Reading a minibinder interface on a DNA repair methyltransferase

How can a small helical protein hold on to a surface where oily side chains lie among charged ones? Covering the oily groups frees them from water, but covering a charge is costly unless it finds a partner. That is the problem at this site on a bacterial methylated-DNA--protein-cysteine methyltransferase. Nobody has made or tested any binder described here, and all structures and binding effects are computed predictions.

Target sequence: MKIHTRIIYTPLGNMIATANESAITSLDFTDEAIRVENDGTPLLIQLEKELKNYFEGKLHTFTLPLAPQGTPFQEAVWKTLCSISYGETISYAREAALFGNPKAIRAVASANGRNPIAILIPCHRVIASDGTLGGYSGGLDKKEFLLRLEGKYFL

Starting minibinder, 88 residues: MSEEAKKLRRAIEFHRTMIEWRSGSGDLKNAFDSLIREIGEERLLRNPDAAVEFFRKIEEVLRETPDKEEMRRKLEELMRRLYRALGQ

The two are predicted to dock like this:
Amino acid sequence: MKIHTRIIYTPLGNMIATANESAITSLDFTDEAIRVENDGTPLLIQLEKELKNYFEGKLHTFTLPLAPQGTPFQEAVWKTLCSISYGETISYAREAALFGNPKAIRAVASANGRNPIAILIPCHRVIASDGTLGGYSGGLDKKEFLLRLEGKYFL
Amino acid sequence: MSEEAKKLRRAIEFHRTMIEWRSGSGDLKNAFDSLIREIGEERLLRNPDAAVEFFRKIEEVLRETPDKEEMRRKLEELMRRLYRALGQ
Repeated sequence: MKIHTRIIYTPLGNMIATANESAITSLDFTDEAIRVENDGTPLLIQLEKELKNYFEGKLHTFTLPLAPQGTPFQEAVWKTLCSISYGETISYAREAALFGNPKAIRAVASANGRNPIAILIPCHRVIASDGTLGGYSGGLDKKEFLLRLEGKYFL
Repeated sequence: MSEEAKKLRRAIEFHRTMIEWRSGSGDLKNAFDSLIREIGEERLLRNPDAAVEFFRKIEEVLRETPDKEEMRRKLEELMRRLYRALGQ
């Protein structure tokens, strides 16, 4: 199965996206200087357009099919994350409950950190119950940026 | 540095970045930077309601104003209003 790759410019820096023939498979922040021939496949072109609209505040729901690869547990956690609406946050404890095992708080948090499709699988929308950000694989500055973009204002 | 100062710096960085990204204008980014420098972060920290209103209004303009010339005029007016409130 052929994997397609595209570099996408965002206000948070460059991101590298991958897709197979039918779904987005990864989206990660990347340091520049990686020379990747941008693939013009419709999925990645539409992802680029939707990300632009997202960062402009015009798009609240991504429409693209996702095929993240992980363990069955990780994939179930990532599916749970996709139920969190734009502009909303939930706690790690609530995430574990929605996942179906309220005792699995540390395990769901670990799966969040392994999220292969940043932004589209919205692990940035999970915060600690005391209101602190917790963790984010791209760094807490990016997490705060995304939350502020989505209307969670903290000054 | 206090947590409030760190939050303010991140808010400043967010709005600088989004002004430049949305407007395509380095001049607007520079005007924003000059305003923050002239007021000073300490004065913004002492006036949190004004800072919050300023940032919130910027976000509204960036989201709701498709025409770049109109966006520029609105952002410059917001900057002048903050300067009149805190810059003296």

On the target, the site includes helical residues such as E56, E144, F145, R148 and L149, a loop carrying P11, and the end of the chain at F154 and L155. The binder meets it with helices 1 and 4. Each variant is made from the current lead, meaning the best design so far, and is compared with it. All edits are in the binder.

1. Is F to G at position 14 predicted to improve binding, or is it a liability? It is a severe liability, and the current lead stays. In helix 1, the binder's F14 lies against target F145, R148 and L149, whereas the glycine variant cannot be placed on the target with confidence. The likely reason is that a large nonpolar surface has gone from the interface. Glycine's flexibility may also weaken the helix.

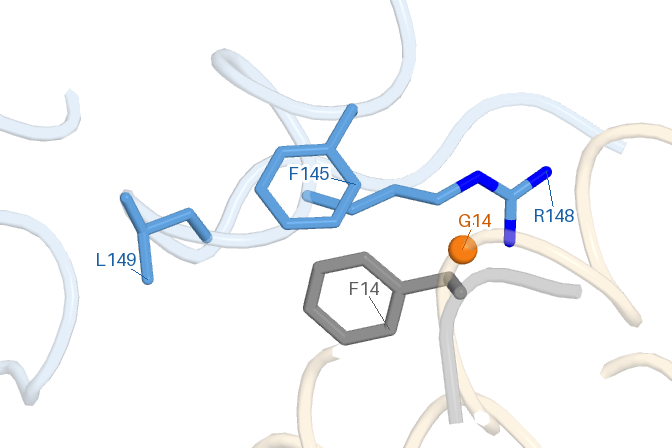
F to G at binder position 14 beside target F145, R148 and L149, with the old side chain gray, the new one orange and the target's residues blue. Here and below, any dashes link polar atoms that lie close in one sampled model; the discussion ignores those that don't recur across predictions.

2. What is the verdict on R to K at position 56? It is neutral in the prediction, so R56 stays. Neither side chain at this helix 4 position keeps a lasting contact with the target. The edit also preserves the positive charge, which presumably leaves the interface much as it was.

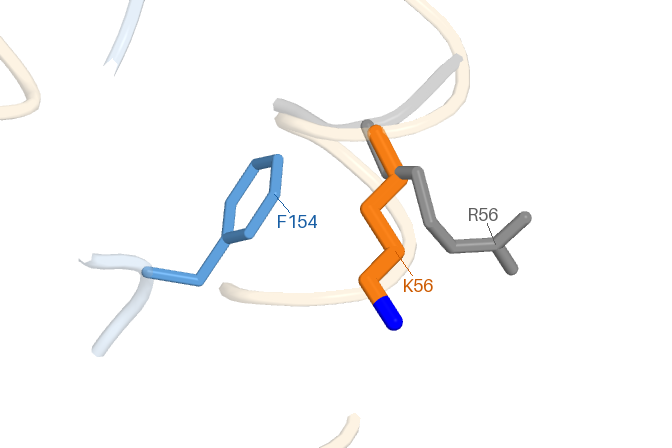
R to K at binder position 56, shown with target F154.

3. Is the variant with K to R at position 6 likely to gain or lose affinity? Likely neither: predicted affinity holds, and the edit is not kept. Although position 6 belongs to helix 1, neither lysine nor arginine there engages the target consistently. A residue can sit on a binding helix without being part of its binding face.

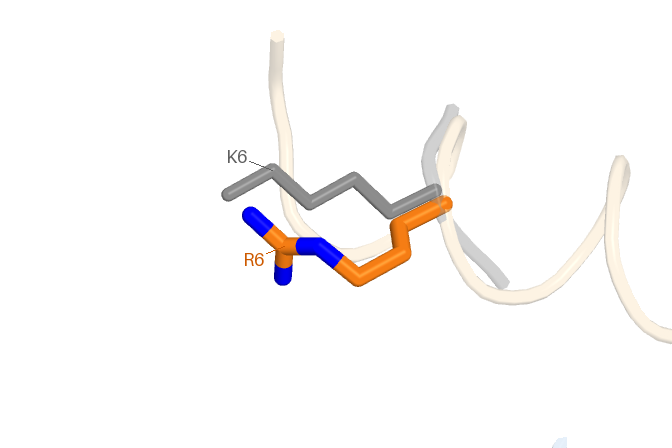
K to R at binder position 6, with no target residue near enough to draw.

4. With P to L at position 48, does the binder become less sticky toward the target? No, it is predicted to become stickier, and this variant becomes the current lead. Contacts do not explain the gain, since neither residue has a persistent partner on the target at this stage. One possibility is that leucine, a good helix former, steadies helix 4 better than proline does.

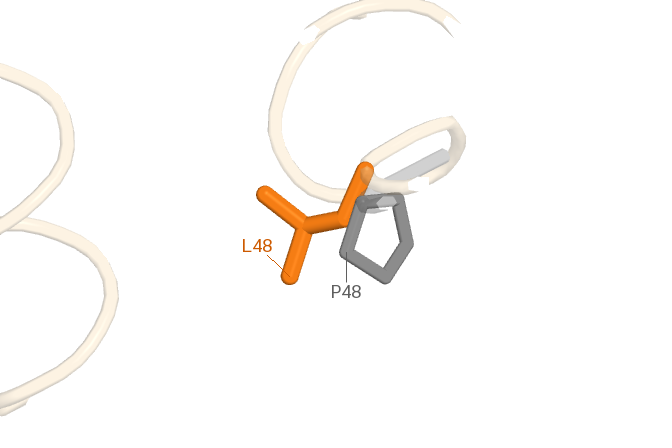
P to L at binder position 48, with no target residue within drawing range.

5. Would A to M at position 11 count as an affinity-maturing change? No, it erodes predicted affinity, and A11 remains. The alanine, in helix 1, rests against target L155. Methionine keeps that contact and reaches target R148 as well, but the binder's F55 loses touch with L155. The longer side chain may crowd the space where the two binder helices meet the target's last residue.

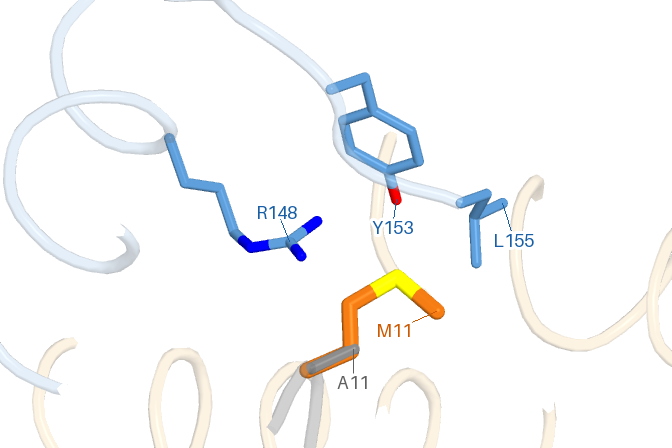
A to M at binder position 11, near target R148, Y153 and L155.

6. Does the variant with F to P at position 14 at least match the current lead? No, it is predicted to fall far short and is dropped. In place of F14's contacts with target F145, R148 and L149, there is no reliable bound arrangement at all. Proline, like glycine, removes the aromatic ring and suits the middle of a helix poorly. Either effect could account for both results.

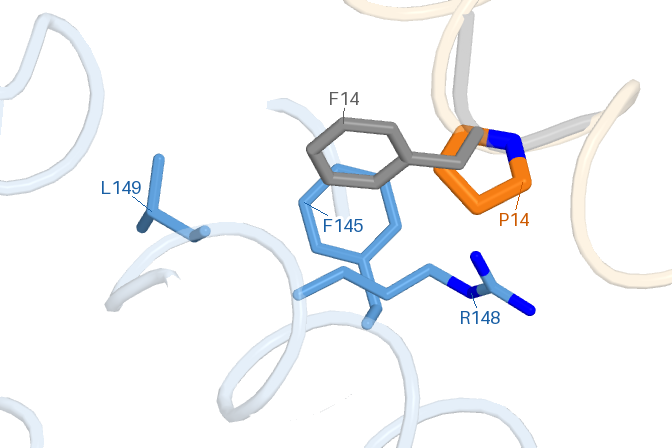
F to P at binder position 14, with the variant laid onto the earlier design's pose beside target F145, R148 and L149.

7. Does R to D at position 22 help binding or hurt it? It is predicted to hurt badly, so the current lead is unchanged. The binder's R22, in helix 1, lies against target E56, and with aspartate the model finds no convincing way to seat the binder. A long, positive side chain plausibly suits this acidic neighbor, and aspartate offers neither the reach nor the complementary charge.

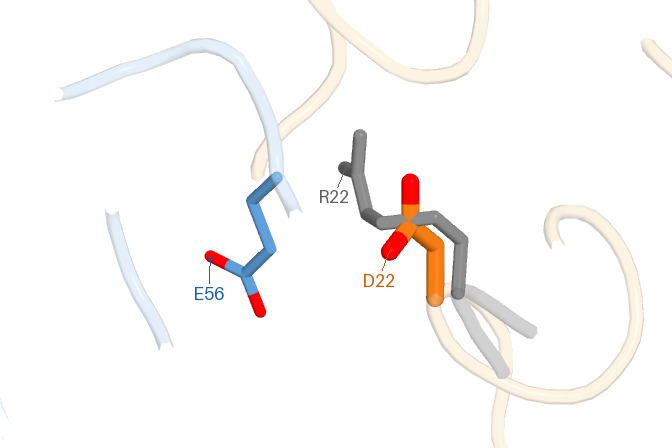
R to D at binder position 22, next to target E56.

8. How does T to I at position 17 fare? Its computed effect is neutral, and threonine stays. Both residues contact target P11 and F145 from helix 1. They also share a shape that branches close to the backbone, and exchanging the hydroxyl for more hydrocarbon apparently adds little here.

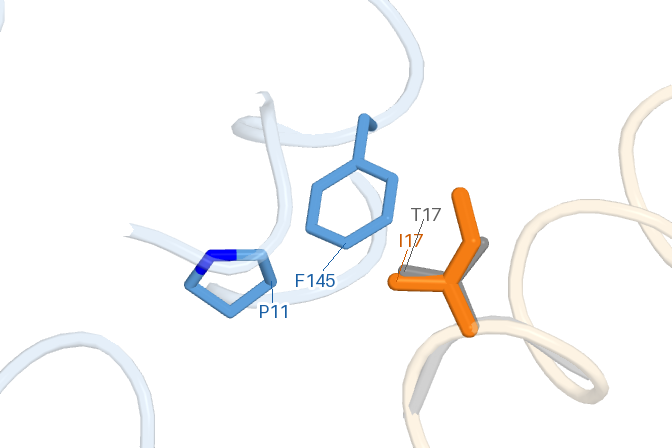
T to I at binder position 17, beside target P11 and F145.

9. Should A to F at position 11 raise or lower affinity? It is expected to lower it, and the edit is set aside. Phenylalanine keeps alanine's contact with target L155 and adds one with R148, while the binder's F55 again parts from L155. A rigid ring and a flexible methionine thus produce the same pattern, which points to bulk as the problem.

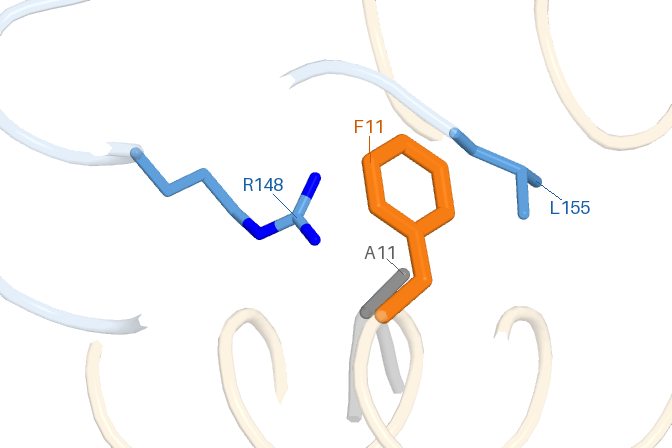
A to F at binder position 11, shown with target R148 and L155.

10. Does E to R at position 59 loosen the binder's grip? No, the predicted grip is far stronger, and this variant is the new current lead. The glutamate in helix 4 has no regular target contact, and arginine only grazes target F154 and L155. Elsewhere, the binder's R22 comes near the similarly charged target K58. These contacts do not account for so large a gain. Reversing the charge may suit the negative carboxylate that ends the target chain at L155, but that is an inference.

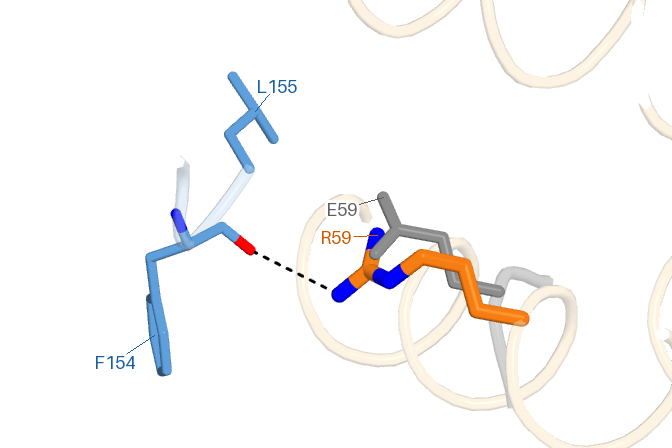
E to R at binder position 59, near target F154 and L155.

11. Do T to R at position 17 and M to L at position 18, made together, mature affinity? Yes, they do in the prediction, and both pass into the current lead. Position 17 gives up target P11, keeps F145 and forms a salt bridge with D141. Beside it in helix 1, leucine covers target P11 and F145 as methionine did. The binder's W21 gains a hydrogen bond to the backbone of target Y9, and its R22 now lies near target K52 instead of K58. Pairing a charge next to a nonpolar patch is chemically sensible, but neither edit can be credited alone.

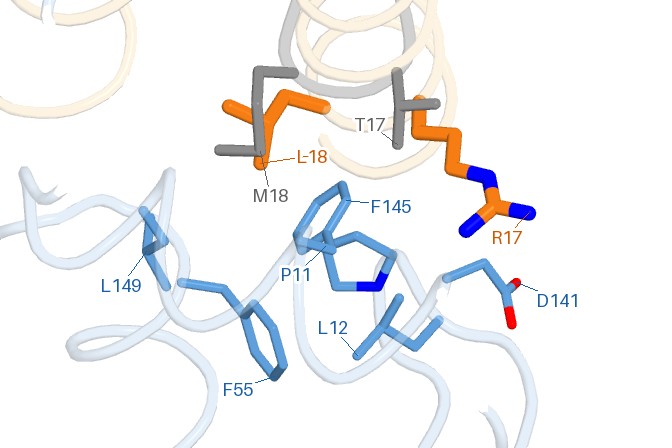
T to R at binder position 17 and M to L at position 18, among target P11, L12, F55, D141, F145 and L149.

12. Is a variant with W to Y at position 21 and Y to A at position 83 as good as the current lead? No, its predicted binding is weaker, and neither edit is kept. In helix 1, W21 spans target Y9, T10, P11, K52, F55 and E56 and hydrogen-bonds to the Y9 backbone. Tyrosine retains only the contacts with Y9, T10 and P11, without that bond, and the binder's R22 approaches target K58 again. Position 83, in helix 5, has no stable target contact with either residue. Suspicion falls on position 21, though this pair cannot settle the matter.

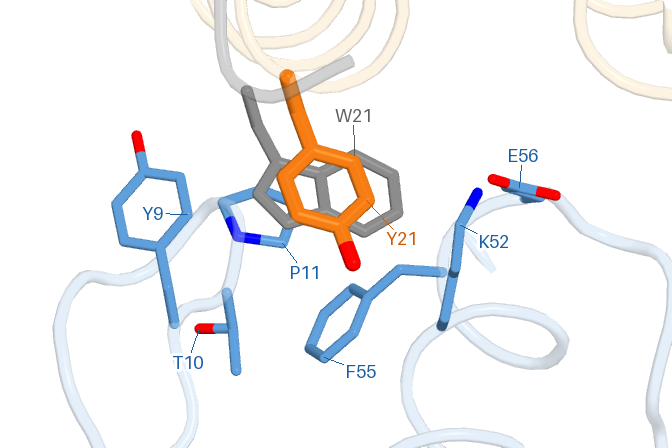
W to Y at binder position 21, with target Y9, T10, P11, K52, F55 and E56.

13. Is R to N at position 22 an asset or a liability? It is a major predicted liability, and R22 stays. In the current lead, the arginine forms a salt bridge with target E56 despite the nearby positive K52. Asparagine still touches E56 but cannot form that bridge. Other binder contacts go too: L8 with target L155, L18 with P11, and W21's hydrogen bond to Y9. The binder's K68 also ends up near the like charge of target K52. Since a neutral residue fares badly just as aspartate does, the loss of arginine's length and charge seems a better explanation than repulsion alone.

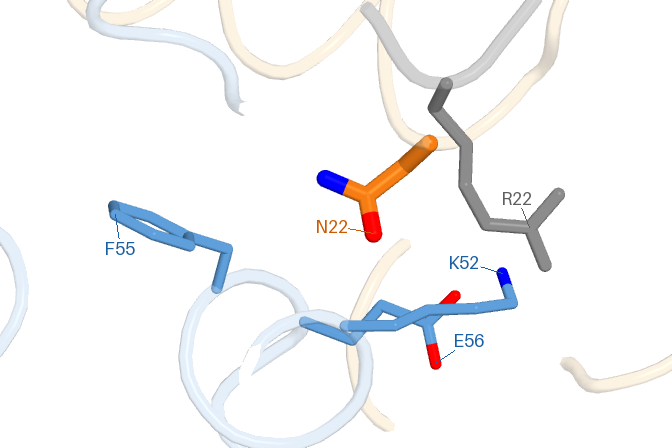
R to N at binder position 22, beside target K52, F55 and E56.

14. What is the verdict on E to A at position 76? The predicted effect is neutral, and the edit is not carried forward. This helix 5 position does not engage the target in a sustained way before or after, so its negative charge appears to matter little for binding.

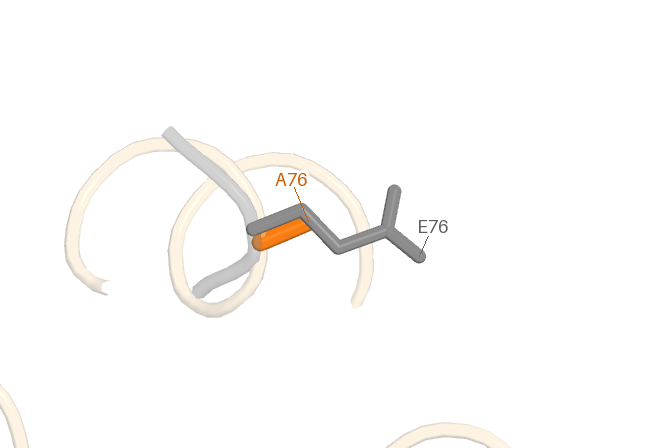
E to A at binder position 76, with no target residue close enough to show.

15. Is W to Y at position 21, on its own, likely to gain or lose affinity? It is likely to lose affinity, so the current lead keeps W21. Tyrosine again stays with target Y9, T10 and P11 but gives up K52, F55, E56 and the backbone hydrogen bond. The binder's L8 also loses contact with target L155. This edit is therefore enough to cause a predicted loss without the edit at position 83. Tryptophan's broader ring system and its NH donor seem to fit in a way that tyrosine cannot copy.

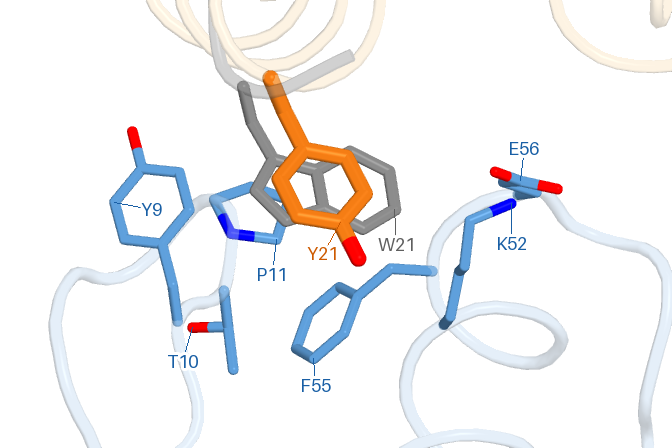
W to Y as the only edit, at binder position 21, among target Y9, T10, P11, K52, F55 and E56.

16. With L to I at position 8 and R to K at position 10, is the binder less sticky? No, it is modelled as about equally sticky, and the current lead stands. Isoleucine meets target L155 as leucine does. Lysine keeps the contact and salt bridge with target E144 and, unlike arginine, is not close to the positive target R148. Made together, these helix 1 edits seem to be tolerated because each preserves its position's chemistry.

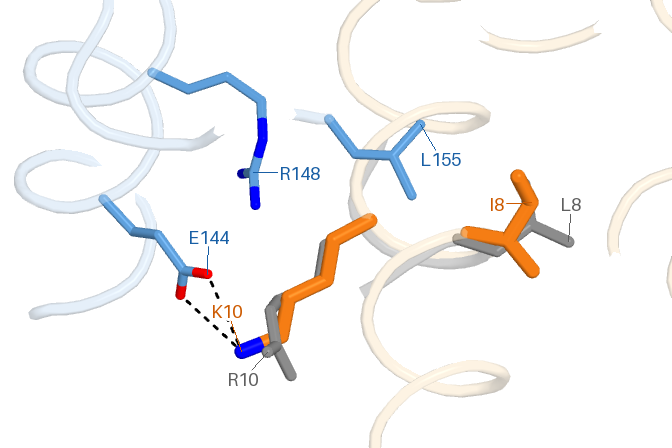
L to I at binder position 8 and R to K at position 10, with target E144, R148 and L155.

17. Would E to L at position 4 be considered affinity-maturing? Yes, predicted affinity rises, and the variant becomes the current lead. Both residues, early in helix 1, only brush target L155. The visible change is in helix 4, where the binder's R59 now lies against target L149 and hydrogen-bonds to its backbone. Removing a negative charge near the end of the target chain may let the binder settle differently, but the link is uncertain.

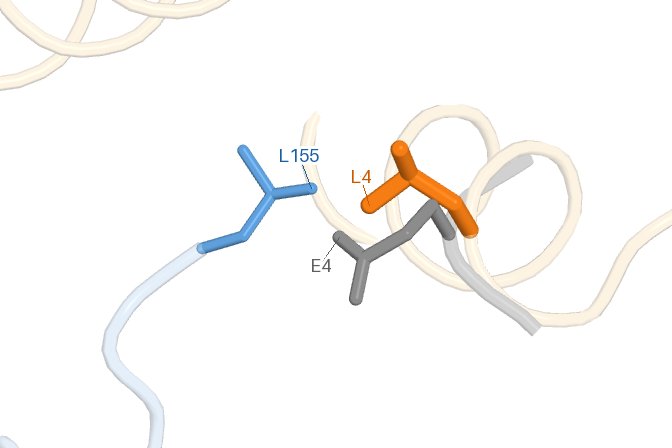
E to L at binder position 4, near target L155.

The best design overall is variant 17. It carries E to L at position 4, T to R at 17, M to L at 18, P to L at 48 and E to R at 59. It is predicted to bind far better than the starting design, with a confidently modelled interface.

Final sequence: MSELAKKLRRAIEFHRRLIEWRSGSGDLKNAFDSLIREIGEERLLRNLDAAVEFFRKIREVLRETPDKEEMRRKLEELMRRLYRALGQ

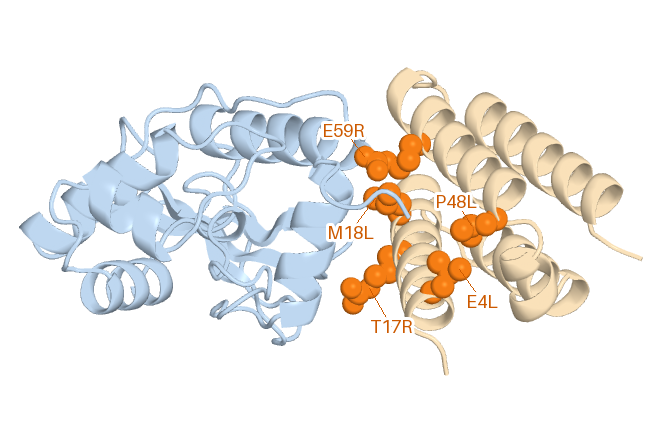
The whole final complex, with the target pale blue, the binder pale orange and the side chains that differ from the start as orange spheres.

What does this target want from a binder? On helix 1, the predictions favor a large nonpolar side chain, F14, against target F145, R148 and L149. They favor tryptophan at 21, reaching from target Y9 to E56, and a long positive residue, R22, paired with E56. A positive residue at 10 meets target E144. R17 and L18 are favored as a pair over target F145, with L18 also covering P11, although R17's salt bridge to D141 is absent from the final model.

Around the target's tail, the predictions favor nonpolar company. The binder's L8, A11, F55 and, in the final model, L48 gather at target L155, while its V52 meets F154. Leucine at 4 and arginine at 59 both do better than glutamate, with R59 bonding to the backbone of target L149. The binder's R63 also touches target G57 and K58, though no variant tests it.

The predictions argue against glycine or proline at binder position 14, bulky residues at 11, tyrosine at 21, and aspartate or asparagine at 22. They also prefer leucine to proline at 48, and they show little to gain from the edits tried at 6, 56 and 76.